The target was a bacterial HTH luxR-type domain-containing protein.

Target sequence: MKEWTLSPLEKTCLRWISRGRTVAEIASLEGKSVADIEGYLQRALAALEVRSTEEAIAKANLSEPE

Starting nanobody, numbered sequentially along its chain: EVQLVESGGGLVQAGGSLRLSCAASGFTFSKSFVYWYRQAPGKQRVVVASIDTSGSTSYSNSVKGRFTISRDNAKNTVYLQMNSLKPEDTAVYYCARIQLRGGRVEYHWGQGTQVTVSS

All structures and binding effects here were computed rather than measured.

Scoring of the binder mutations F33N+Y35Q+Y59W placed them far below the starting design in predicted binding. In CDR1, F33 had rested on target G39 and R43, and Y35 on R43, while Y59 in CDR2 only grazed target W4. The variant had no reliable pose, possibly because the smaller amides could not replace the CDR1 rings.

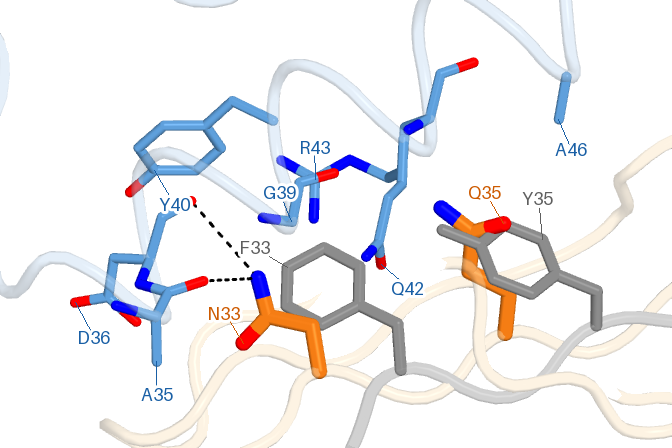
F33N+Y35Q near target G39 and R43, with old side chains gray, new ones orange and target residues blue. Only one of the repeated predictions is pictured each time, with dashes for its possible hydrogen bonds; a bond that most other predictions lack is treated as absent in the text.

When T57A+Q99V was introduced, predicted binding improved, giving a new running best. Binder position 57 made no lasting contact before or after, and position 99 still only brushed target Q42. Elsewhere, F33 gained packing on target D36 and S58 on target R43, suggesting an indirect benefit.

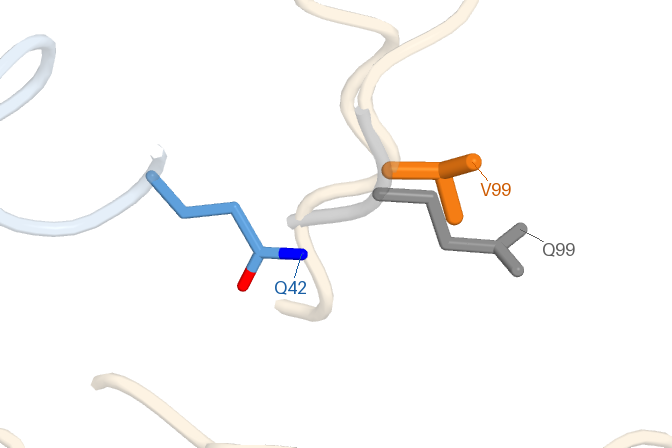
Q99V beside target Q42.

The predicted change in binding for S58F+I98Y+R104N was a large decrease. S58 had lain against target R43, and I98 had held target Q42 through packing and a backbone hydrogen bond. No dependable pose remained. The new rings may have crowded these sites, outweighing any relief from removing R104's positive charge near target R51.

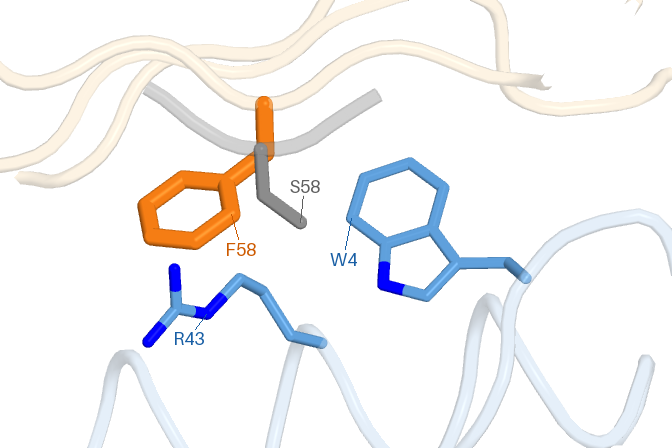
S58F near target W4 and R43.

Scoring put Y35Q+S50L far below the running best in expected binding. Y35 had hydrogen-bonded to target Q42, and both Y35 and S50 had touched target R43. The variant could not be placed with confidence, perhaps because both supports for that arginine changed shape at once.

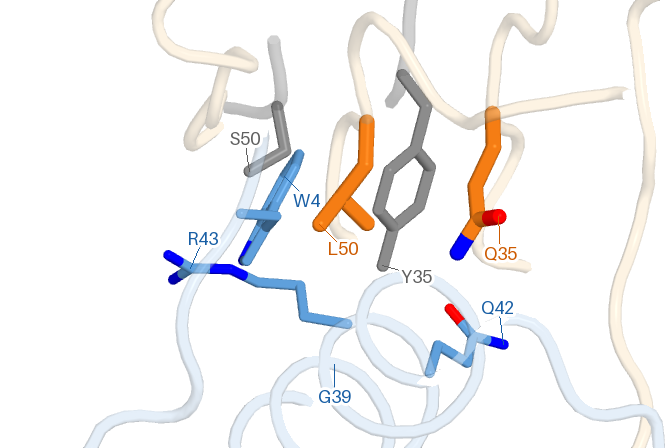
Y35Q+S50L near target W4, Q42 and R43.

When V34M+Y59M entered the running best, modelled binding improved, and both mutations were kept. Binder position 34 still had no steady target contact, and M59 skimmed target W4 as the tyrosine had. The gains lay elsewhere: F33 packed against target R43, S50 hydrogen-bonded to it, and the S62 backbone bonded to target E3.

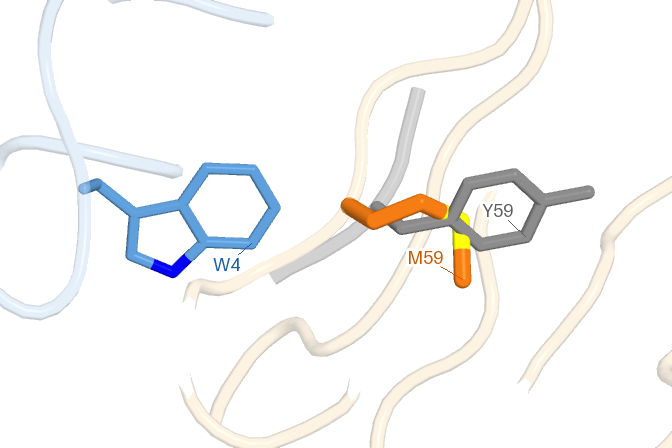
Y59M beside target W4.

For F33E+T53S+I98Y, the computed change was a large drop in binding. F33 had covered target D36, G39, Y40 and R43, binder T53 had hydrogen-bonded to target D36, and I98 had engaged target Q42. No convincing pose emerged. A glutamate near the acidic D36 may have been unfavorable, though this step did not isolate it.

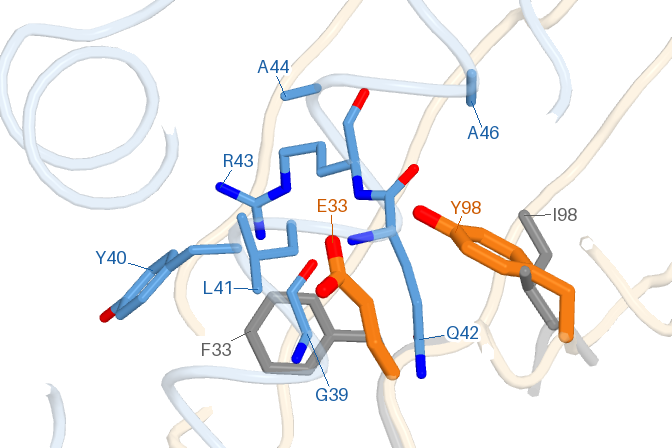
F33E+I98Y laid onto the earlier design's pose, near target G39, Y40, Q42 and R43.

Scoring ranked I98D+R104E far below the running best in predicted binding. I98 had packed against target Q42, whereas R104 had only grazed target R51 and S52. With no trustworthy pose to inspect, exchanging a hydrophobic contact for a charge at position 98 was a plausible but unproven cause.

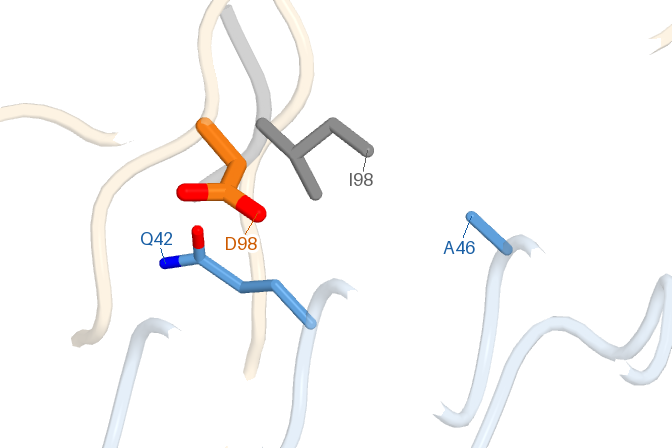
I98D laid onto the earlier design's pose, near target Q42 and A46.

With S58G+R104K introduced, predicted binding weakened. K104 kept the arginine's charge and its marginal contacts. G58, lacking a side chain, gave up the serine's packing on target R43 and merely brushed target W4. Hydrogen bonds from Y35 to target Q42 and from S50 to target R43 also disappeared, suggesting a looser patch.

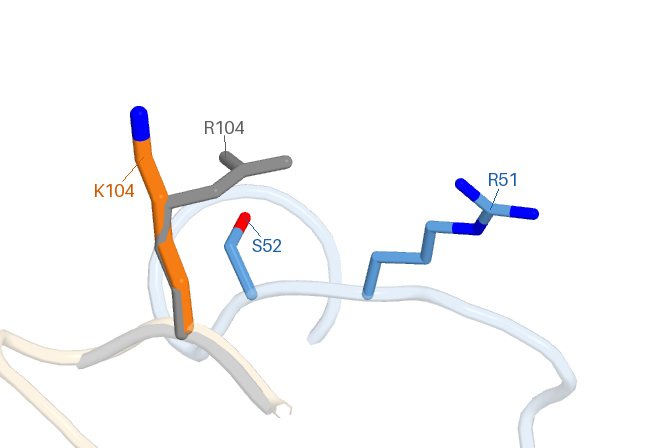
R104K beside target R51 and S52.

The expected effect of F33L+S56M+G103E was a large decrease in binding. F33 had spread across the target helix from D36 to R43, S56 had scarcely reached R43, and G103 in CDR3 had paired backbone to backbone with target T53. The variant found no reliable pose, so the contacts could not single out a cause.

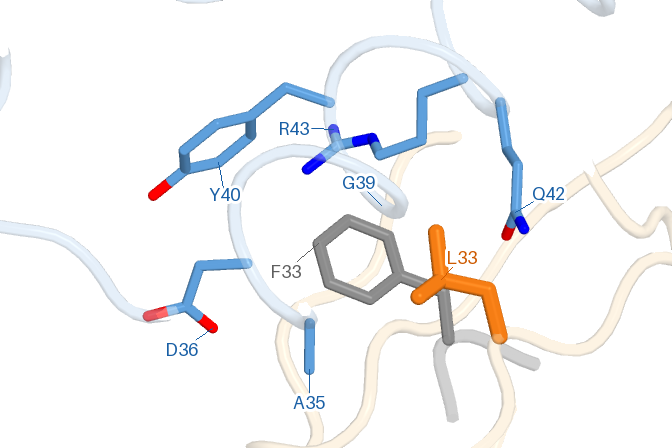
F33L near target D36, G39, Y40 and R43.

Scoring left S50Q+S58K+I98T below the running best in modelled binding. The longer Q50 and K58 each lay against target W4 and R43, and T98 still packed and hydrogen-bonded with target Q42. However, position 50 lost its hydrogen bond to R43, Y35 traded target Q42 and R43 for A46, and binder T53 released target D36. The added packing apparently did not repay those losses.

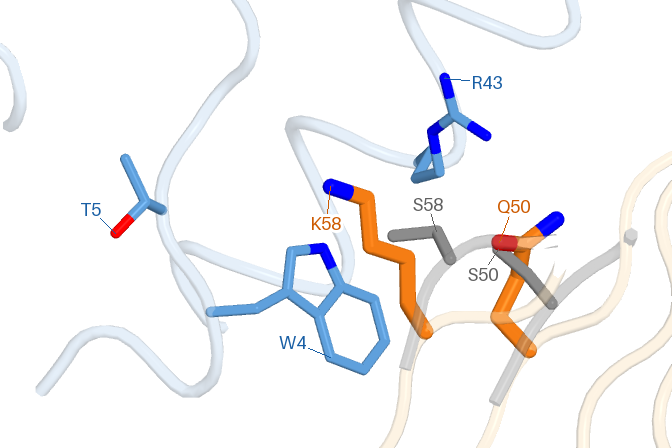
S50Q+S58K near target W4, T5 and R43.

When D52E+M59E+G103A was introduced, predicted binding improved, and this became the running best. D52 had hardly reached target Y40 and R43, but E52, longer by a methylene, packed against R43 and formed a salt bridge with it. E59 still only brushed target W4, and A103 preserved the backbone bond to target T53. F33 and S58 stopped packing on target R43, and S50 lost its hydrogen bond there. The salt bridge may have outweighed these losses, although D52E was never tested alone.

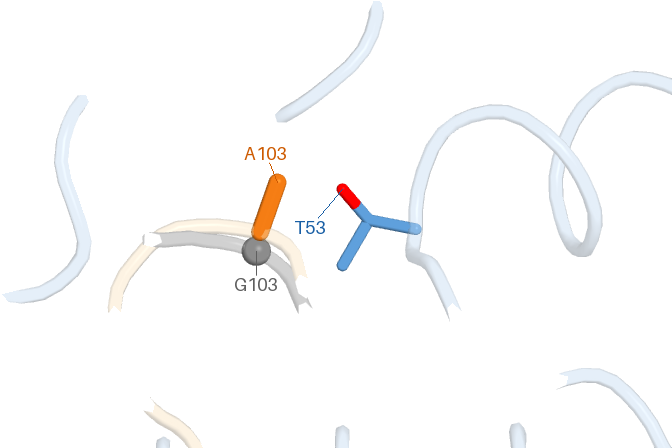
G103A beside target T53.

The computed change for Y35H+E106Q was a large loss of binding. Y35 had packed on target R43 and hydrogen-bonded to its backbone, but the shorter histidine scarcely met Q42 or R43. Binder position 106 lost only a faint contact with target R51. The missing tyrosine seemed the likelier cause, and new contacts from E52 to target Y40 did not compensate.

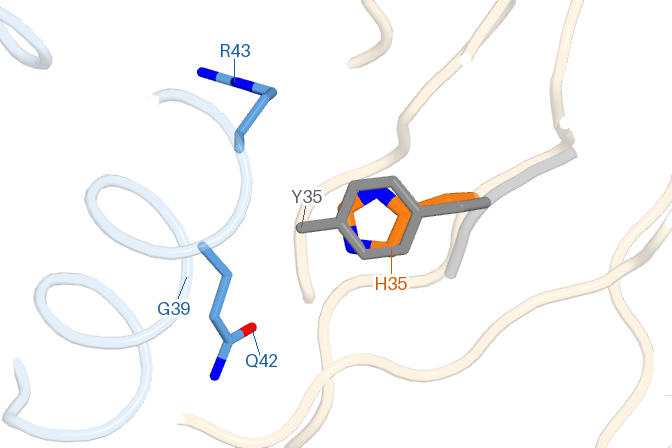
Y35H near target G39, Q42 and R43.

Scoring placed S50G+I98T far below the running best in predicted binding. S50 had leaned on target R43 and I98 on target Q42, and the variant had no credible pose. T98 had allowed a pose in an earlier step, so its combination with a flexible glycine, or the changed background, may have mattered.

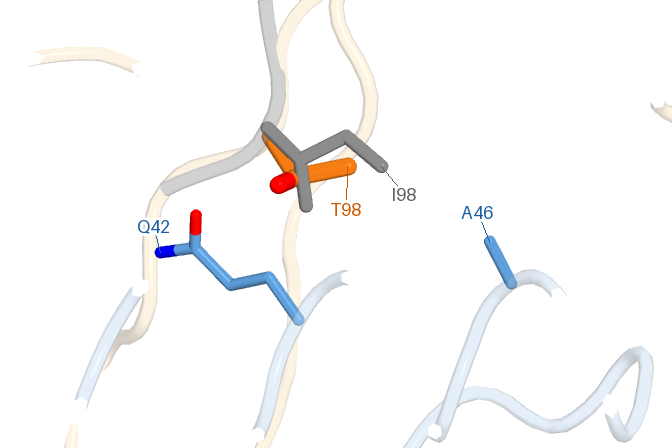
I98T near target Q42 and A46.

Once F33L+A103S was added to the running best, expected binding fell sharply. F33 had sat on target G39 and Y40, and A103 had bonded to the backbone of target T53. As with the earlier L33 variant, no pose was dependable, hinting that branched leucine fitted this helix less well than a flat ring.

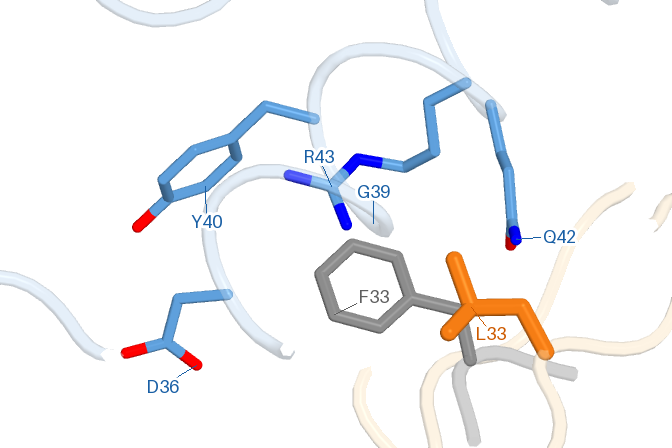
F33L beside target G39, Y40 and neighboring residues.

For S50T+S58T, the predicted change in binding was a decrease. T50 retained the serine's packing on target R43 and added target W4, while T58 turned a glancing contact with W4 into packing. These contacts did not explain the decline.

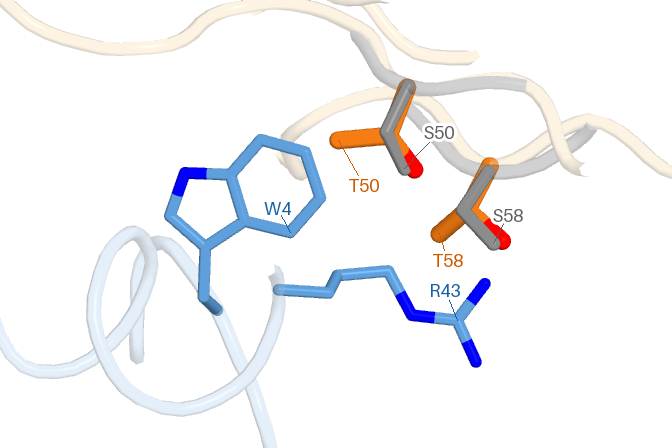
S50T+S58T near target W4 and R43.

Scoring set F33E+R104E far below the running best in computed binding. E33 formed a salt bridge with target R43 but abandoned target G39 and Y40, while position 104 stayed peripheral. S50 lost its packing on target R43, and hydrogen bonds from V47 to target W4 and from binder T53 to target D36 vanished. The new charge pair seemed a poor substitute for the ring.

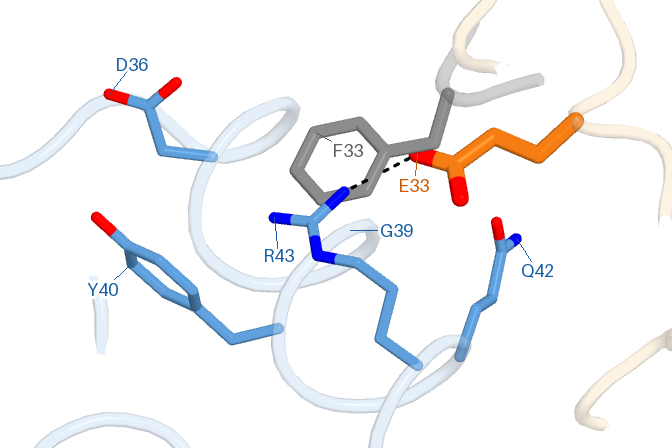
F33E near target D36, G39, Y40 and R43.

When F33I+A103N was introduced, predicted binding weakened greatly. N103 kept the backbone pairing with target T53 and added a hydrogen bond to it, but I33 met target Q42 instead of G39 and Y40. The pose shifted, with Y35 moving from target R43 to Q42 and A46, and V47 losing its bond to target W4. The phenylalanine may have helped keep the binder in register.

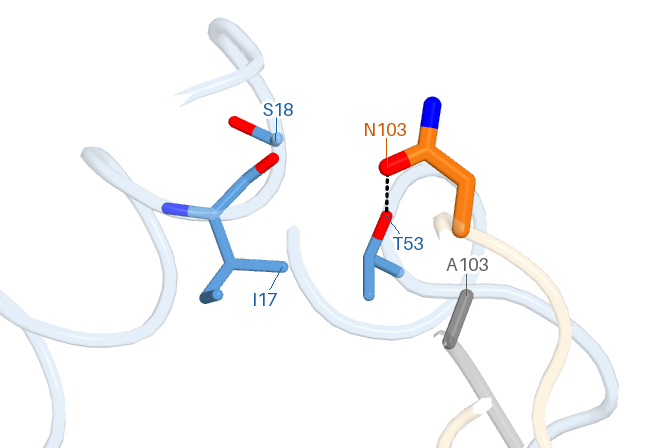
A103N near target I17, S18 and T53.

The best design overall carried V34M+D52E+T57A+Y59E+Q99V+G103A and was predicted to bind far better than the start.

Final sequence: EVQLVESGGGLVQAGGSLRLSCAASGFTFSKSFMYWYRQAPGKQRVVVASIETSGSASESNSVKGRFTISRDNAKNTVYLQMNSLKPEDTAVYYCARIVLRGARVEYHWGQGTQVTVSS

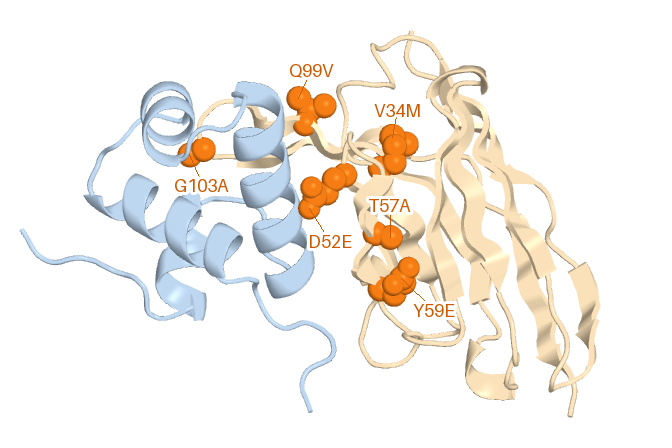
The whole final complex, with the target pale blue, the binder pale orange and side chains that differ from the start as orange spheres.

Against this target, the predictions favored a binder gripping the helix from D36 to A46 with aromatic F33 on target G39 and Y40, Y35 on target R43, and hydrophobic I98 on target Q42. Every variant altering one of these binder residues fared worse, though always alongside other mutations. In CDR2, they favored small serines at 50 and 58, a glutamate at 52 long enough to reach target R43, and a threonine at 53 bonding to target D36.

Much of the remaining interface was never varied: framework V47, S60, N61 and S62 held the target's N-terminal loop around E3 and W4, while L100, V105 and Y107 in CDR3 covered target E38, L41, L45 and R51. The preferred designs kept binder position 103 small, its backbone paired with target T53. The predictions argued against replacing the CDR1 rings, putting polar or bulkier residues at 98, resizing those serines, or accepting a new contact at the cost of established packing and hydrogen bonds without checking the whole interface.